# Fitting a minibinder to the helices of a putative transposase

On this putative transposase, nonpolar side chains lie among charged ones along a helical surface. A binder must cover the greasy parts while paying for any charges it takes out of water. The variants of an 82-residue minibinder described here all faced that problem. Every structure and binding effect was predicted by computation, and none was measured.

Target sequence: MIMNKRSKRYTDEFKMLILELLEEGRTKKSLENEYGVATTTIRKWEKEFKGIIDKKYNANEALNEIMALKRKLQQEMDKNKKLEKELEPKELDIDILKKASAILMKK

Starting binder: MSLEEVIELLKALIEEVKSGKATEKERFAYGKIVRRDAFKFLSPEEREKVKKGGGSLKDLAKNPKKAIEYLEKALKLVEKKQ

Structure prediction before any mutation:
Amino acid sequence: MIMNKRSKRYTDEFKMLILELLEEGRTKKSLENEYGVATTTIRKWEKEFKGIIDKKYNANEALNEIMALKRKLQQEMDKNKKLEKELEPKELDIDILKKASAILMKK
Amino acid sequence: MSLEEVIELLKALIEEVKSGKATEKERFAYGKIVRRDAFKFLSPEEREKVKKGGGSLKDLAKNPKKAIEYLEKALKLVEKKQ
Repeated sequence: MIMNKRSKRYTDEFKMLILELLEEGRTKKSLENEYGVATTTIRKWEKEFKGIIDKKYNANEALNEIMALKRKLQQEMDKNKKLEKELEPKELDIDILKKASAILMKK
Repeated sequence: MSLEEVIELLKALIEEVKSGKATEKERFAYGKIVRRDAFKFLSPEEREKVKKGGGSLKDLAKNPKKAIEYLEKALKLVEKKQ
């Protein structure tokens, strides 16, 4: 925190104050006039915090893919359950036919 | 973002703050995420309830407990929309 860079003379607390005022509708020019911060510096801070936000959105996109796969898996499980229910009466029908055929062959 | 995606995101952000992993900058950013992505599912009255409980975005940055209250209030309200 003691390294001398152009943007390092401002605390993170002050950056967040300015960014919150932008969120509330203030323009960068009005903030430059009131607080003496160049609009290019304010844009740099916007980019910094946008990077933090973008990281969380990117992680959330991975979670979205996982949730989409879970929904797809559930749909496939529901299809299998439905097919099992449709198959049960057909298996019974085959069993009946086998028993009937066995009876007929005794004669 | 869909409602279900917002709910899962909020749960993850709450856990990061509770575990002590979220920095001041991140807690500020999480407040912005709520206002951009969760508020669209909330009424103006519900939005004000979230803001009132947690305070300003700077307050969330300084106060992990306020950030948790803010995020948890938002989560409870959006879960009611399911």

Swaps were always in the binder, and each variant was compared with the parent sequence, the best design up to that point.

## Binder helix 2

The first variant combined p.Glu24Lys and p.Arg35Phe. Glu24 had grazed target Met16, and Arg35 had no lasting partner. The pair was predicted to be strongly deleterious. No reliable bound arrangement emerged, so contacts could not explain the loss or assign it to either swap.

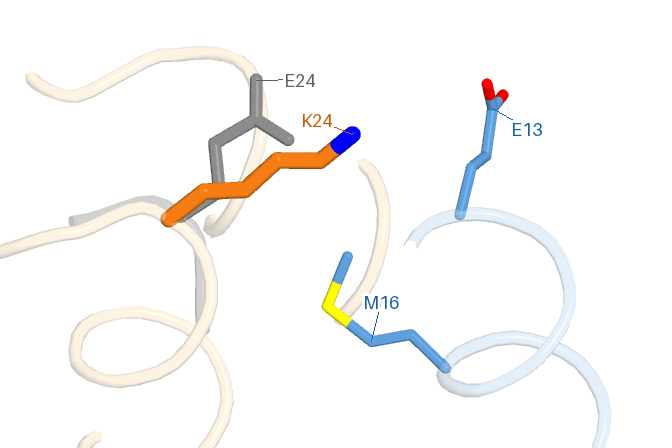
Swap p.Glu24Lys is overlaid on the parent's pose, with the old side chain gray, the new one orange, and target Glu13 and Met16 blue. These views use one predicted model apiece and draw its polar contacts as dashes; the text counts only contacts that most of the models share.

The swap p.Ala29Tyr enlarged a residue that rested against target Ile52. This variant was predicted to bind worse and could not be placed with confidence. A phenol ring may have been too large for a space suited to a methyl group.

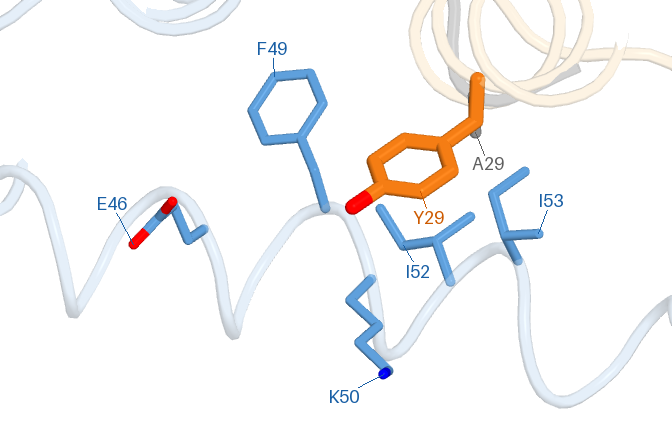
Swap p.Ala29Tyr is shown with target Glu46, Phe49, Lys50, Ile52 and Ile53.

## Binder helix 4 and target Glu20

In p.Lys58Arg, the original lysine lay against target Met16 and Leu17 and held Glu20 through a salt bridge and a backbone hydrogen bond. The swap was predicted to be beneficial and entered the parent sequence. Arginine kept those interactions and also packed against Glu20, while binder Leu57 reached target Glu23. Since the charge was unchanged, better packing was the likelier cause.

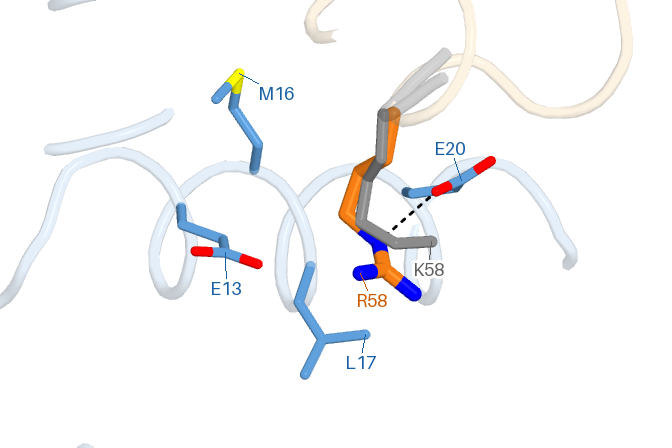
Swap p.Lys58Arg is shown with target Glu13, Met16, Leu17 and Glu20.

## Binder helix 1 and its neighbor

On helix 1, p.Ala12Val replaced an alanine that only brushed target Asn60. The prediction was neutral, and the parent sequence stayed. Valine settled against Asn60, but binder Arg35 lost contact with target Glu23. Extra nonpolar surface beside a polar amide apparently offered little.

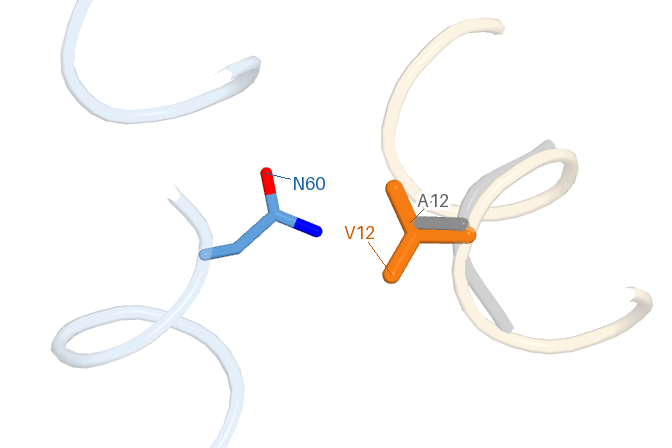
Swap p.Ala12Val appears beside target Asn60.

Another variant joined p.Leu9Met with p.Ala29His on helix 2. Leu9 had touched target Tyr57, and Ala29 target Ile52 and Ile53. Predicted binding was far worse, with no dependable pose. Both variants that enlarged position 29 had now suffered, which suggested crowding there, although this pair did not isolate the histidine.

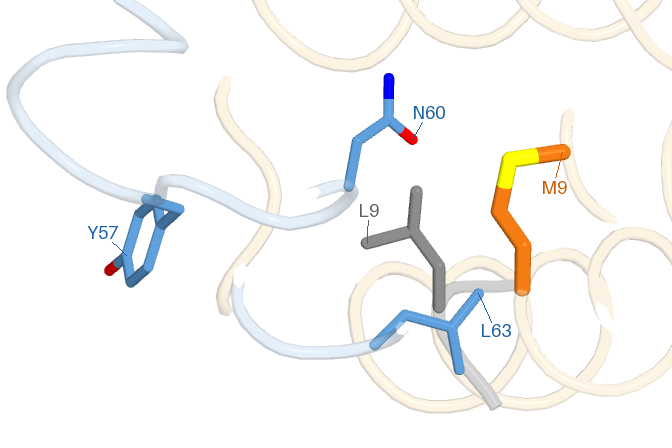
Swap p.Leu9Met appears with target Tyr57, Asn60 and Leu63.

With p.Leu9Asn, a polar amide replaced the leucine lying against target Tyr57. The change was predicted to be neutral and was not kept. Asparagine hydrogen-bonded to target Asn64, and binder Asp37 packed against Tyr57, perhaps compensating for the leucine.

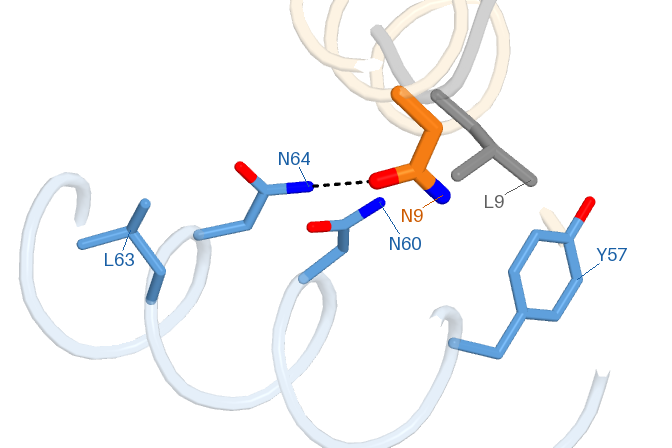
Swap p.Leu9Asn appears with target Tyr57, Asn60, Leu63 and Asn64.

## Target Glu23 and Met16

The helix 2 swap p.Lys32Leu replaced a lysine that formed a salt bridge with target Glu23. The variant was predicted to bind far better and became the parent sequence. Leucine packed against Glu23, and among other shifts binder Glu5 gained a hydrogen bond to target Tyr57. A salt bridge does not always repay the cost of stripping water from its charges. Leucine, which also favors helices, may have been cheaper to bury here.

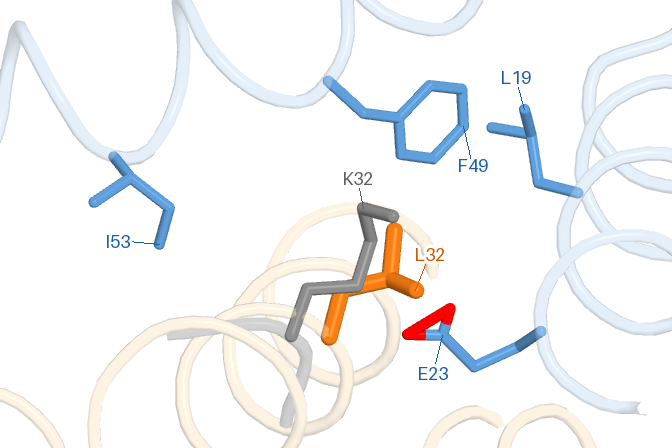
Swap p.Lys32Leu is drawn with target Leu19, Glu23, Phe49 and Ile53.

On helix 4, p.Ala61Ile altered a residue in faint contact with target Met16. It was predicted to be deleterious. Isoleucine found no steady partner, and binder Leu57 and Arg58 lost packing against target Glu23 and Glu20, respectively. The branched side chain may have disturbed the seating of the helix.

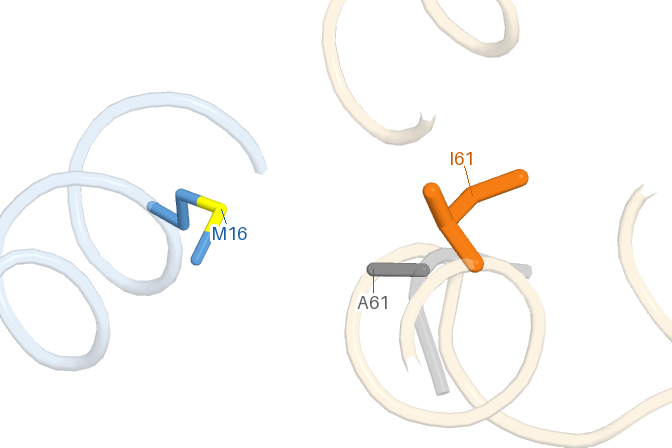
Swap p.Ala61Ile is drawn beside target Met16.

## Target Ile53 and Asn60

Next, p.Ala12Val was paired with p.Ile33Phe. Ala12 had skimmed target Asn60, while Ile33 on helix 2 leaned on target Ile53. Together they were predicted to be beneficial, and both joined the parent sequence. The new residues kept the same partners, but binder Leu9, Glu24 and Ala29 gained packing against target Tyr57, Met16 and Phe49, respectively, as some other contacts lapsed. The aromatic ring may have adjusted the fit, though it was never tested without the valine.

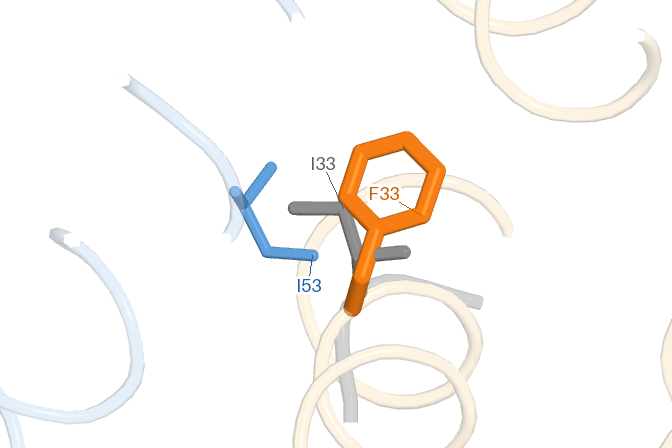
Swap p.Ile33Phe is shown beside target Ile53.

## Binder helices 4 and 1

The swap p.Arg58Tyr replaced the arginine that covered target Met16, Leu17 and Glu20 and paired with the Glu20 charge. Predicted binding hardly changed, so arginine stayed. Tyrosine retained the Met16 contact and the backbone hydrogen bond to Glu20. It also packed against and hydrogen-bonded to target Glu13, possibly offsetting the lost salt bridge.

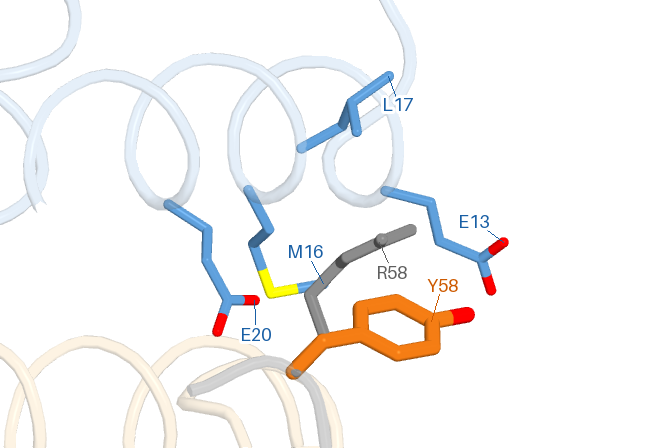
Swap p.Arg58Tyr is shown with target Glu13, Met16, Leu17 and Glu20.

Tested alone, p.Leu9Met changed a leucine that now touched target Lys56, Tyr57 and Leu63. It was predicted to be neutral and was set aside. The flexible methionine kept those partners and added target Ile53, while binder Glu5 lost its salt bridge to target Lys70. This tolerance, though seen in a newer parent, pointed toward p.Ala29His as the earlier liability.

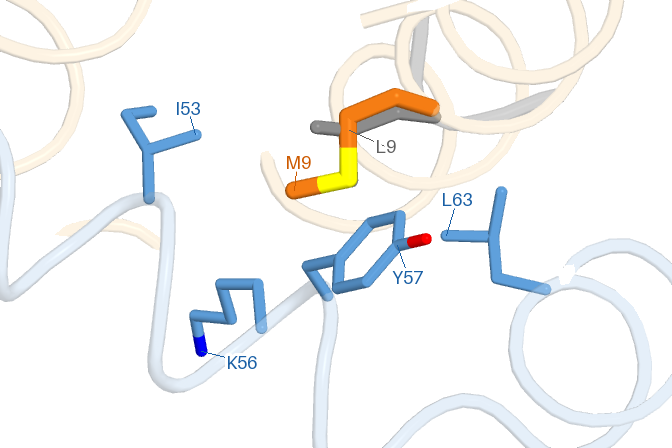
Swap p.Leu9Met is shown with target Ile53, Lys56, Tyr57 and Leu63.

The swaps p.Leu13Tyr and p.Leu57Arg replaced leucines lying against target Lys56 and Glu23, respectively. This variant was predicted to bind much worse. Tyrosine met target Ile53 instead, and arginine touched Glu23 without forming a salt bridge. Binder Leu9 and Phe28 also lost some packing. The larger residues may have shifted the interface, but their effects could not be separated.

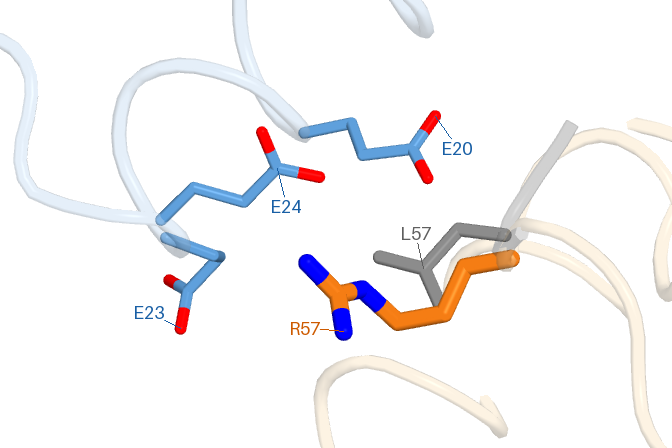
Swap p.Leu57Arg appears with the target's Glu20, Glu23 and Glu24.

## Binder helix 2 and the N-terminal loop

In p.Arg36Tyr, the outgoing arginine had packed against target Glu23 and Glu46, forming salt bridges with them. The predicted effect was neutral, leaving the parent sequence unchanged. Tyrosine kept only the Glu23 packing, but binder Arg35 formed a salt bridge to that glutamate and may have compensated.

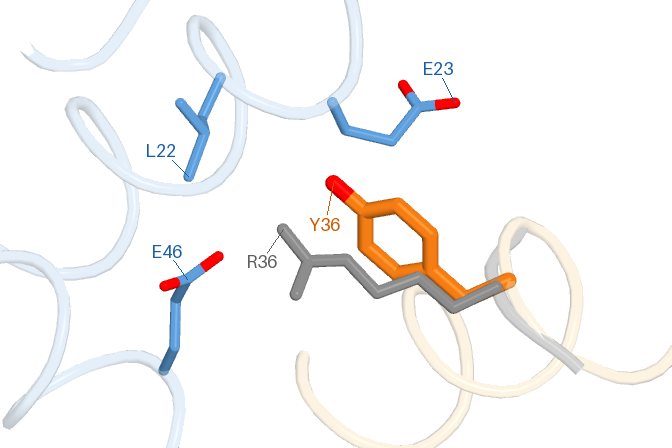
Swap p.Arg36Tyr appears with target Leu22, Glu23 and Glu46.

One variant carried both p.Met1Trp and p.Phe28Tyr. Met1 had touched target Tyr57, and Phe28 had nestled among target Met16, Leu19, Glu20 and Phe49. The combination was predicted to be deleterious. Tryptophan added contact with target Asp54, while tyrosine hydrogen-bonded to the backbone of Met16 and Glu20 but lost packing against Glu20. Burying a hydroxyl may have cost more than those bonds returned, although the tryptophan could also have been responsible.

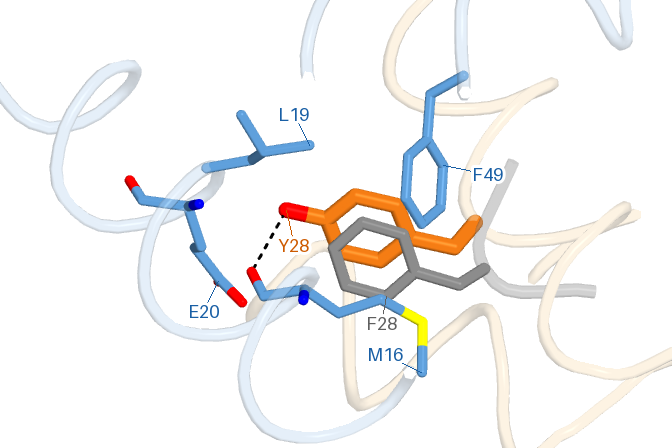
Swap p.Phe28Tyr is drawn with target Met16, Leu19, Glu20 and Phe49.

The loop swap p.Ser2Tyr enlarged a serine that scarcely reached target Lys70. The variant was predicted to bind about as well and was not retained. Tyrosine lay against target Met67 and Lys70, but binder Met1 left target Tyr57, and the salt bridge to Lys70 passed from binder Glu5 to Glu4. Gains and losses seemed to cancel.

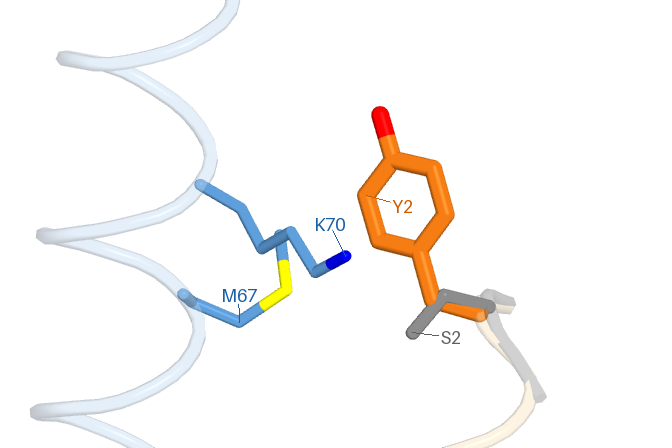
Swap p.Ser2Tyr is drawn with target Met67 and Lys70.

## Around target Met16 and Leu63

With p.Arg58Met, an uncharged chain replaced the arginine that spanned target Met16, Leu17 and Glu20. The prediction was neutral, and arginine remained. Methionine preserved the Met16 and Leu17 packing and the backbone hydrogen bond to Glu20, while binder Lys62 gained a salt bridge to target Glu13. As with tyrosine, a charge at position 58 appeared dispensable.

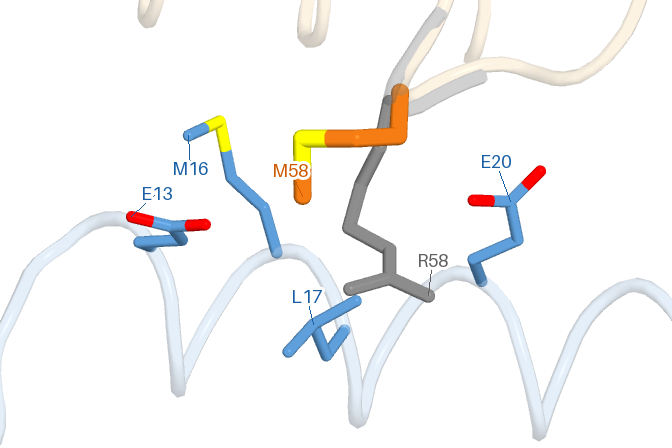
Swap p.Arg58Met is shown with target Glu13, Met16, Leu17 and Glu20.

On helix 1, p.Glu8Ala shortened a residue resting against target Leu63. Predicted binding was essentially unchanged, and the swap was dropped. Alanine still reached Leu63, suggesting that the carboxylate contributed little.

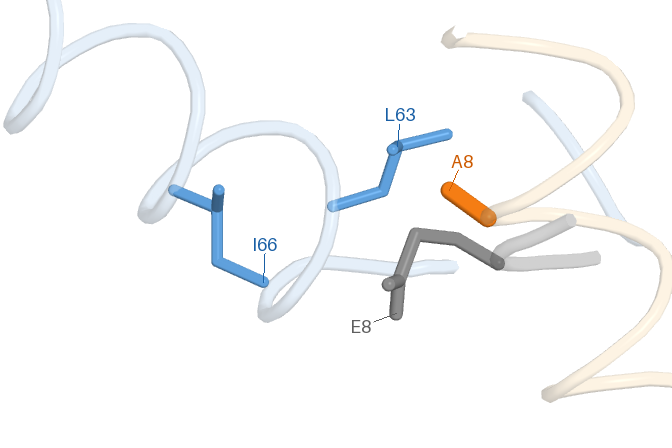
Swap p.Glu8Ala is shown with target Leu63 and Ile66.

By itself, p.Glu24Lys reversed the charge of a helix 2 residue now packed against target Met16. It was predicted to be neutral and was not adopted. Lysine kept that contact and added a salt bridge to target Glu13, perhaps too exposed to matter. This cast suspicion on p.Arg35Phe in the first variant, although the parent sequence had since changed.

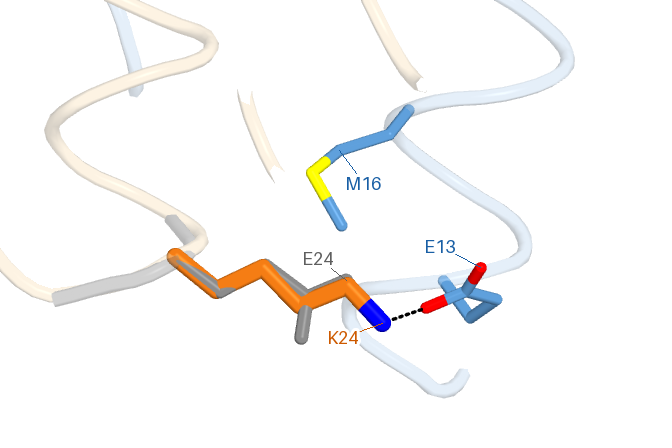
Swap p.Glu24Lys is shown with target Glu13 and Met16.

## The whole interface

The best design carried p.Ala12Val, p.Lys32Leu, p.Ile33Phe and p.Lys58Arg. It was predicted to bind far better than the start, with a confidently modelled interface.

Final binder: MSLEEVIELLKVLIEEVKSGKATEKERFAYGLFVRRDAFKFLSPEEREKVKKGGGSLRDLAKNPKKAIEYLEKALKLVEKKQ

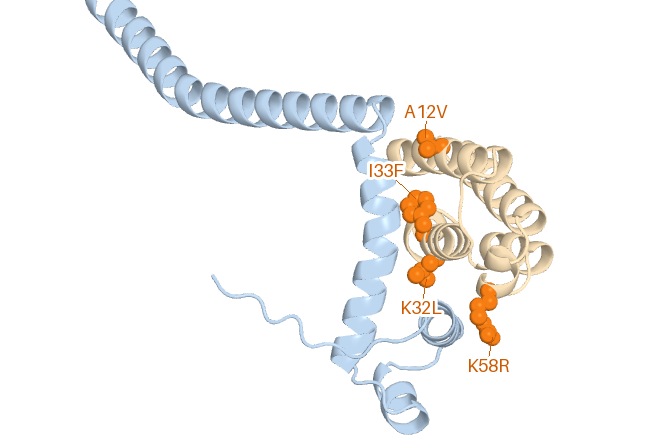
The final complex shows the target in pale blue and the binder in pale orange, with side chains that differ from the start as orange spheres.

The predictions favored a largely nonpolar face on binder helix 2. This meant leucine at 32 against target Glu23, the clearest single gain, and a small alanine at 29 against target Ile52. Phenylalanines at 28, beside target Met16, Leu19 and Phe49, and at 33, beside target Ile53, were supported only by paired swaps. At binder position 58, arginine outperformed lysine, and tyrosine or methionine matched arginine while keeping the Met16 packing and the backbone hydrogen bond to target Glu20.

Binder positions 2, 8, 9, 12, 24 and 36 tolerated the single swaps tried, and added contacts there brought no predicted gain. The predictions disfavored bulk at 29 and isoleucine at 61. With less certainty about the individual swaps, they also disfavored phenylalanine at 35, tyrosine at 13 with arginine at 57, and tryptophan at 1 with tyrosine at 28.